The target was a KTSC domain-containing protein from unclassified Acidobacteriota.

Target sequence: MNLPIQYEGFVISGASRVYNFVVPDIHQGIRQFSVNIPSESFRSTHLKFQDGPAISYERVKQELTGELPAHAQLQIGDQDIAEYLERHYPRKHR

Starting minibinder sequence: MELLATNARVAIYEDDNGRAWAFFDAEKREEIDSVKRDFRGLGFDVIDYPTEDPNVRAFAIAGTVGDFRVRVLFVVTFSGDELSVKTYDLN

All structures and outcomes described here were predicted computationally, and none was measured in an assay.

## Design 1: A8T/T87Y

A8T/T87Y was predicted to be binding-neutral. Binder Tyr87 kept threonine's packing against target Tyr7 and its backbone hydrogen bond to target Glu8, a bond that requires no particular side chain. It added packing on Glu8, while binder Thr8 only grazed target Gln50. The starting sequence remained the working design.

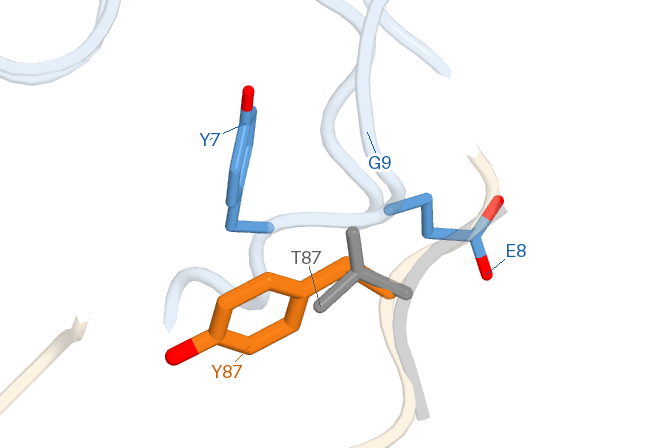
T87Y beside target Tyr7, Glu8 and Gly9, with the old side chain gray, the new one orange and target residues blue. The close-ups each come from a single predicted structure, whose polar contacts are dashed; only those that persist from model to model count as bonds in the text.

## Design 2: D16E/D81S

The D16E/D81S variant was judged equivalent to the working design in predicted binding and was not retained. In a binder loop, Glu16 preserved aspartate's salt bridge to target Lys61 and still hydrogen-bonded to target Tyr57, suggesting that either acid suited the site. Binder position 81 remained peripheral.

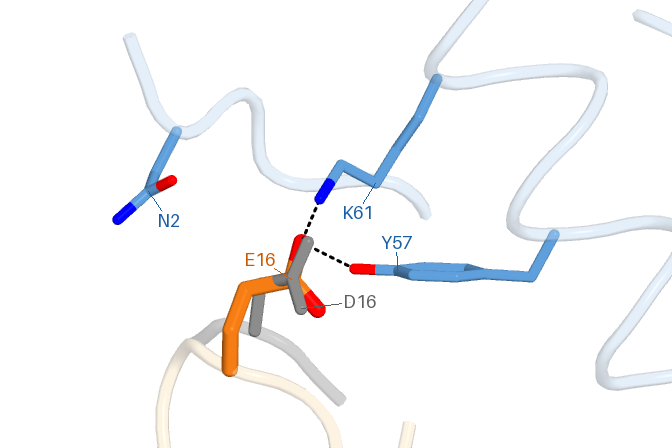
D16E with target Asn2, Tyr57 and Lys61.

## Design 3: V10F/L83P

With V10F/L83P, predicted binding deteriorated sharply, and the pair was discarded. Binder Pro83 kept a backbone hydrogen bond to target Ile12, but both it and binder Phe24 lost contact with target Phe10. The binder's new Phe10 only brushed target Gln50. Either its bulk or proline's poor fit in a strand could have been responsible.

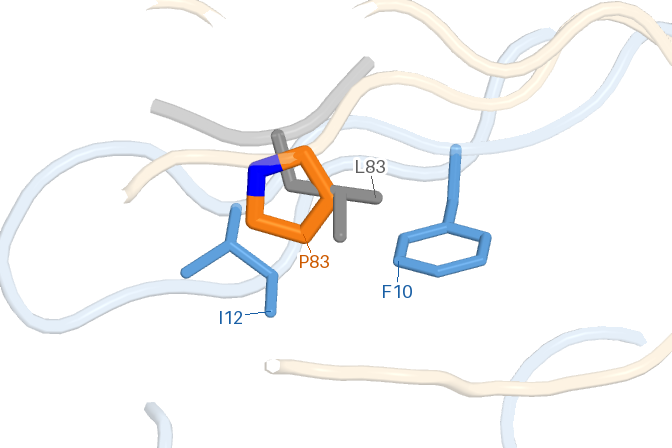
L83P with target Phe10 and Ile12.

## Design 4: D16N/L83Y

Carrying D16N/L83Y, the binder was expected to bind less avidly, so neither mutation was kept. Neutral Asn16 lost the salt bridge to target Lys61 and the contacts with target Tyr57. Binder Tyr83 retained leucine's contacts and added packing on target Ile12, making the loss of the acid the likelier cause.

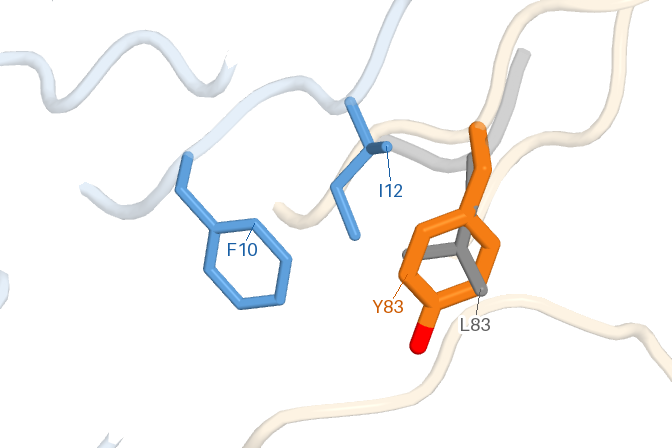
L83Y with target Phe10 and Ile12.

## Design 5: K28L/S79D

Introducing K28L/S79D left predicted binding intact. Neither binder position, one in a loop and one in a strand, made steady contact with the target before or after, which probably explained why the charge changes mattered little. The working design was unchanged.

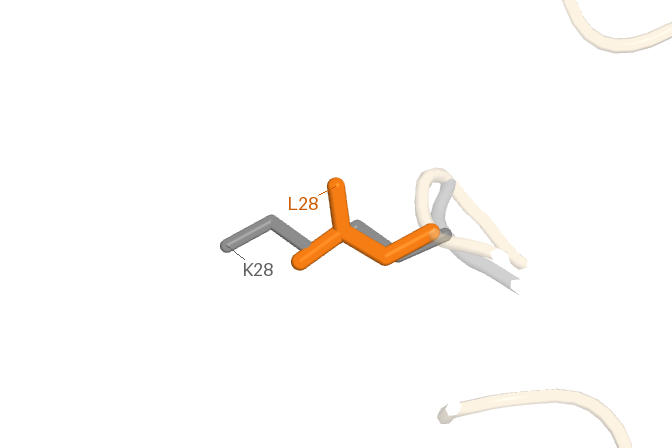
K28L, with no target residue near enough to be drawn.

## Design 6: D25N/E82I

Modelling D25N/E82I suggested unchanged binding, and it was not adopted. Binder Asn25 replaced the salt bridge to target Arg17 with a hydrogen bond, apparently an adequate substitute, and still rested on target Phe49. Binder Ile82 only skimmed target Val11 and Ser13, against which glutamate had packed.

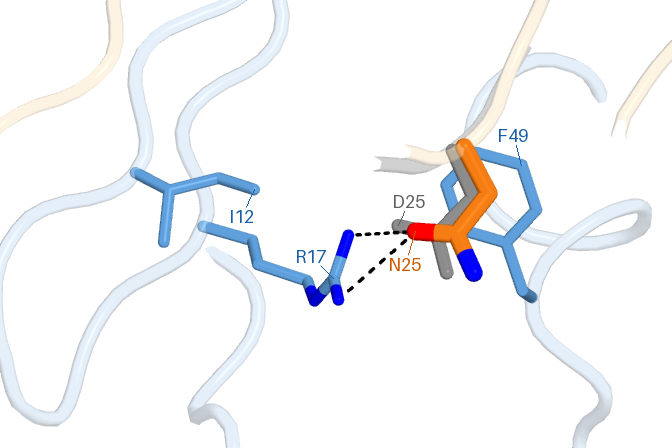
D25N with target Ile12, Arg17 and Phe49.

## Design 7: M1Y/F23K

M1Y/F23K was a large predicted loss for binding and was rejected. Binder Met1 had packed against target Ala54 and Tyr57, and binder Phe23 against target Tyr7 and Pro53. A charged lysine would plausibly suit that nonpolar surface poorly, but the variant could not be placed reliably on the target, so its contacts were unknown.

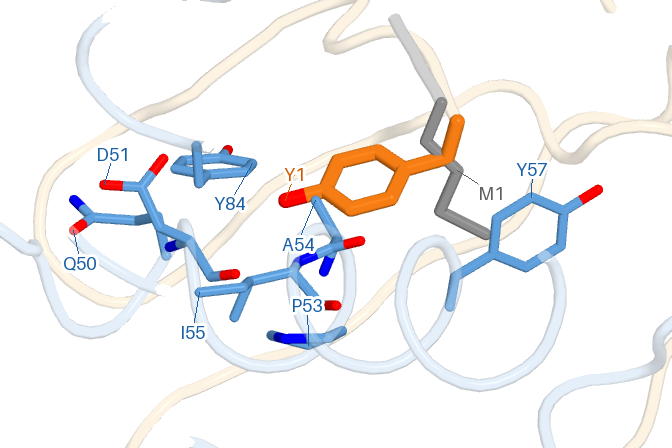
M1Y laid onto the earlier design's pose, with target residues including Pro53, Ala54 and Tyr57.

## Design 8: A22R/E27Q

The A22R/E27Q variant was judged worse in predicted binding and set aside. Binder Gln27 still packed on target Ile12 but lost the salt bridge to target Arg17. Binder Arg22, like alanine, scarcely reached target Tyr7. The lost charge pair may have mattered, although an effect of the bulky arginine could not be excluded.

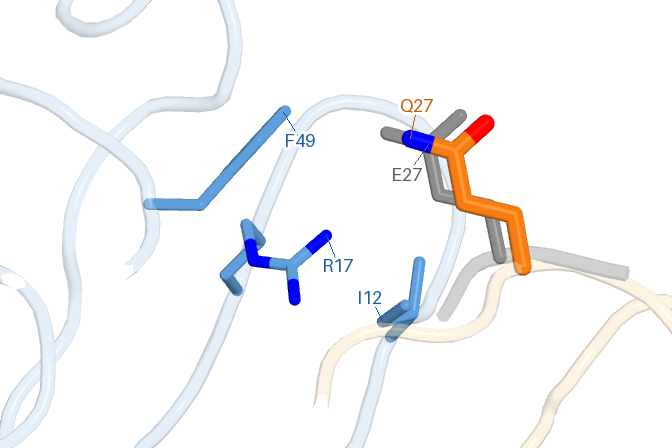
E27Q with target Ile12, Arg17 and Phe49.

## Design 9: D16E/F24E

For D16E/F24E, predicted binding declined, and the working design stood. Binder Glu16 made the same contacts as in Design 2, where it was tolerated, which pointed to F24E. Binder Glu24 still lay against target Phe10, but a carboxylate was presumably a poorer partner for that ring than phenylalanine.

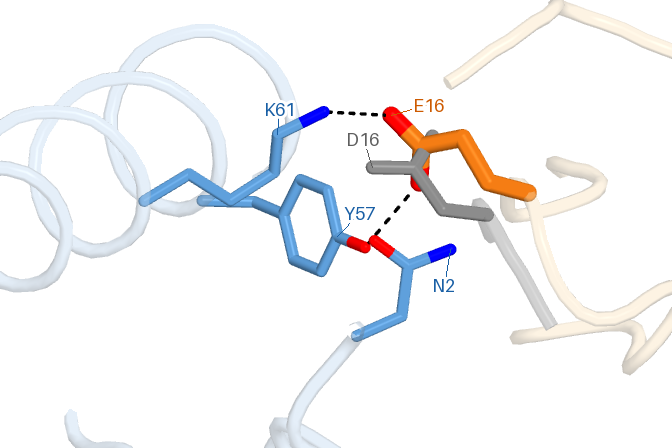
D16E with target Asn2, Tyr57 and Lys61.

## Design 10: T6V/L83I

With T6V/L83I, the binder was expected to bind more avidly, and this became the working design. Binder Val6 packed against target Gln50, which threonine had only grazed. Binder Ile83 kept the backbone bond to target Ile12 but gave up packing on target Phe10. The added nonpolar contact or isoleucine's preference for strands may have helped, but the two were not tested separately.

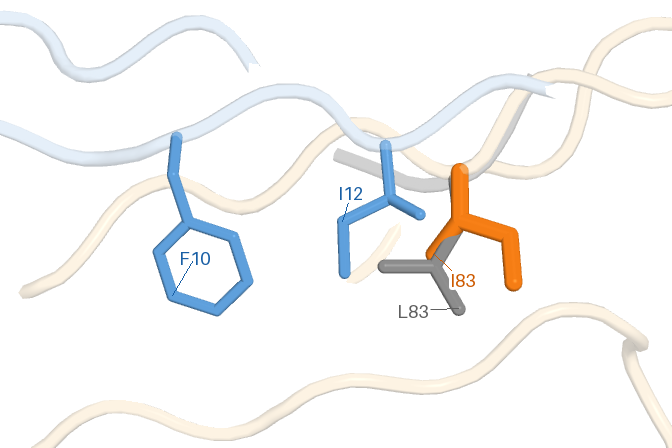
L83I with target Phe10 and Ile12.

## Design 11: V10F/S84L

Introducing V10F/S84L greatly lowered predicted binding, and both were dropped. Binder Leu84 gained packing on target Val11, whereas the binder's Phe10 made only glancing contacts with target Phe49 and Gln50. As in Design 3, binder Phe24 separated from target Phe10. The recurrence suggested that a large ring at binder position 10 disturbed the neighboring packing.

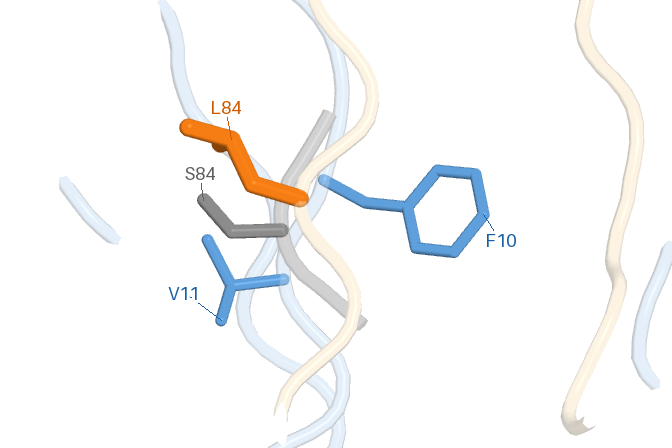
S84L with target Phe10 and Val11.

## Design 12: V65L/V85A

Modelling V65L/V85A suggested no change in binding, so it was not carried forward. Binder Ala85 kept both the backbone bond and the packing with target Phe10, implying that a small side chain sufficed. Binder position 65 made no steady target contact with either residue.

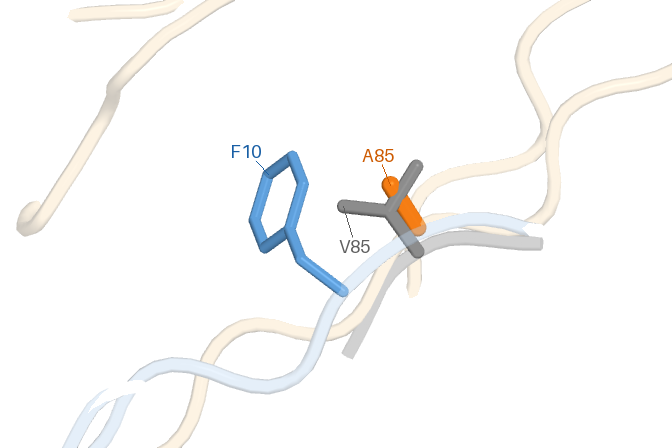
V85A with target Phe10.

## Design 13: Y13F/E27D

Y13F/E27D was binding-neutral in the prediction and was not kept. Without a hydroxyl, binder Phe13 lost the hydrogen bond to the backbone of target Gln50. It also left target Ala54 but still packed on Gln50 and Pro53, so the ring seemed to matter more than the bond. Binder Asp27 preserved the salt bridge to target Arg17.

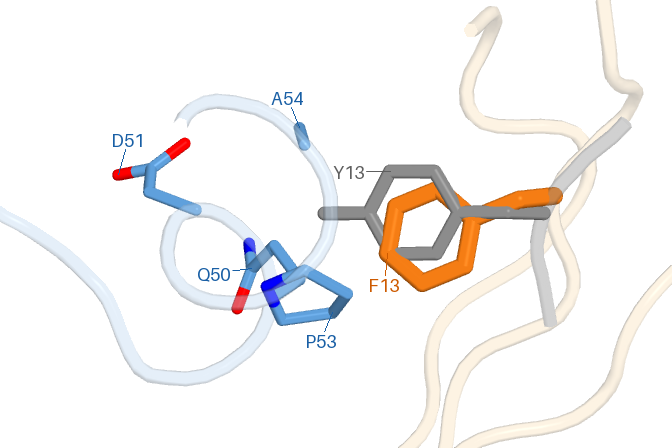
Y13F with target Gln50, Asp51, Pro53 and Ala54.

## Design 14: A22K/F23A

The A22K/F23A variant was judged far worse in predicted binding and discarded. Binder Phe23 had spanned target Tyr7, Tyr19 and Pro53, whereas alanine reached only Pro53. Binder Lys22 remained at the margin of target Tyr7. Together with Design 7, this implicated the lost ring, although a long basic residue at position 22 had also accompanied the decline in Design 8.

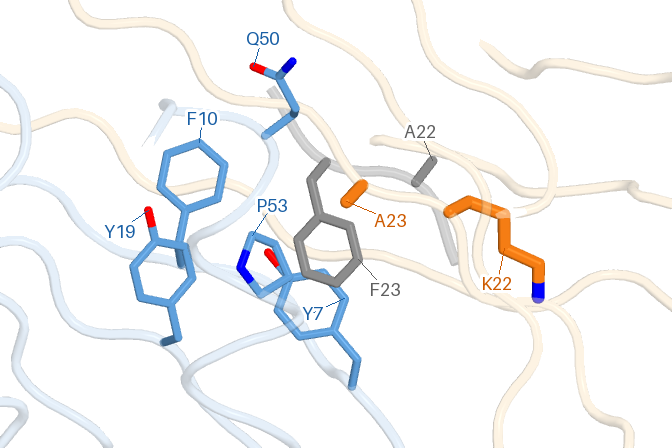
F23A and A22K with target Tyr7, Phe10, Tyr19, Gln50 and Pro53.

## Design 15: E2R/A11L

With E2R/A11L, predicted binding improved, and both mutations entered the working design. Binder Ala11 had packed only on target Phe49, while leucine also reached Gln50 and Pro53 on the same helix. Binder position 2 had no steady target contact before or after, so fuller nonpolar packing was the likelier explanation.

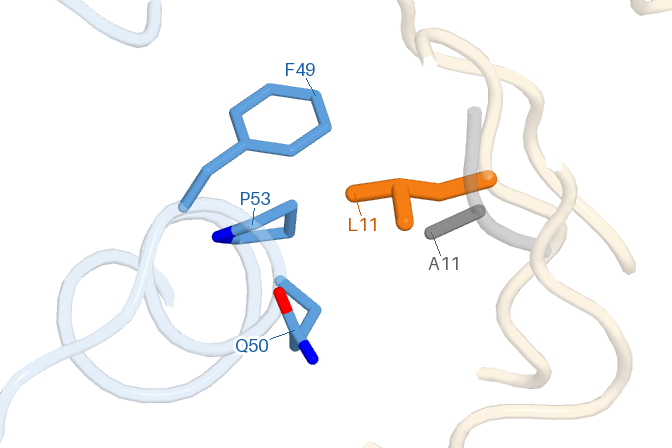
A11L with target Phe49, Gln50 and Pro53.

## Design 16: D15L/V85M

Carrying D15L/V85M, the binder was expected to bind less avidly, and the pair was rejected. Binder Leu15 packed on target Tyr57 as aspartate had, and binder Met85 extended from target Phe10 to Tyr7 and Gly9. However, binder Asp16 lost packing on target Asn2 and Tyr57, and binder Asn17 lost a hydrogen bond to target Leu3. Disturbance of this binder loop may have outweighed the added contacts.

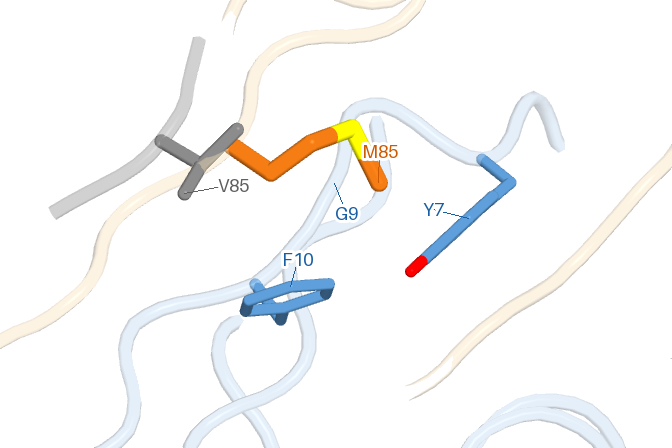
V85M with target Tyr7, Gly9 and Phe10.

## Interface preferences

The best design was Design 15, which combined E2R/T6V/A11L/L83I and had a confidently modelled interface and far better predicted binding than the start.

Final sequence: MRLLAVNARVLIYEDDNGRAWAFFDAEKREEIDSVKRDFRGLGFDVIDYPTEDPNVRAFAIAGTVGDFRVRVLFVVTFSGDEISVKTYDLN

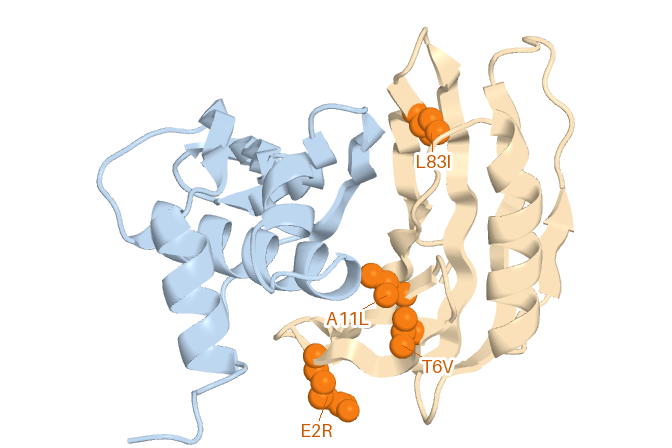
The final complex, with the target pale blue, the binder pale orange and the side chains that differ from the start as orange spheres.

The predictions favored a binder strand paired with the target's, through backbone bonds from binder positions 83, 85 and 87 to target Ile12, Phe10 and Glu8. Isoleucine appeared suitable at 83, and valine or alanine at 85. Beside this strand, they favored binder Phe23 against target Tyr7, Tyr19 and Pro53, and binder Phe24 against target Phe10. Leucine at binder position 11 and an aromatic ring at 13 covered the target helix from Phe49 to Ala54. An acid was preferred at binder position 16, facing target Lys61, while aspartate or asparagine served at 25, facing target Arg17.

The predictions disfavored phenylalanine at binder position 10, a small or charged residue at 23, and an acid at 24. Proline at 83, long basic residues at 22, glutamine at 27 and the D15L/V85M pair were also suspect. Because every mutation was tested with a partner, these preferences remained inferences.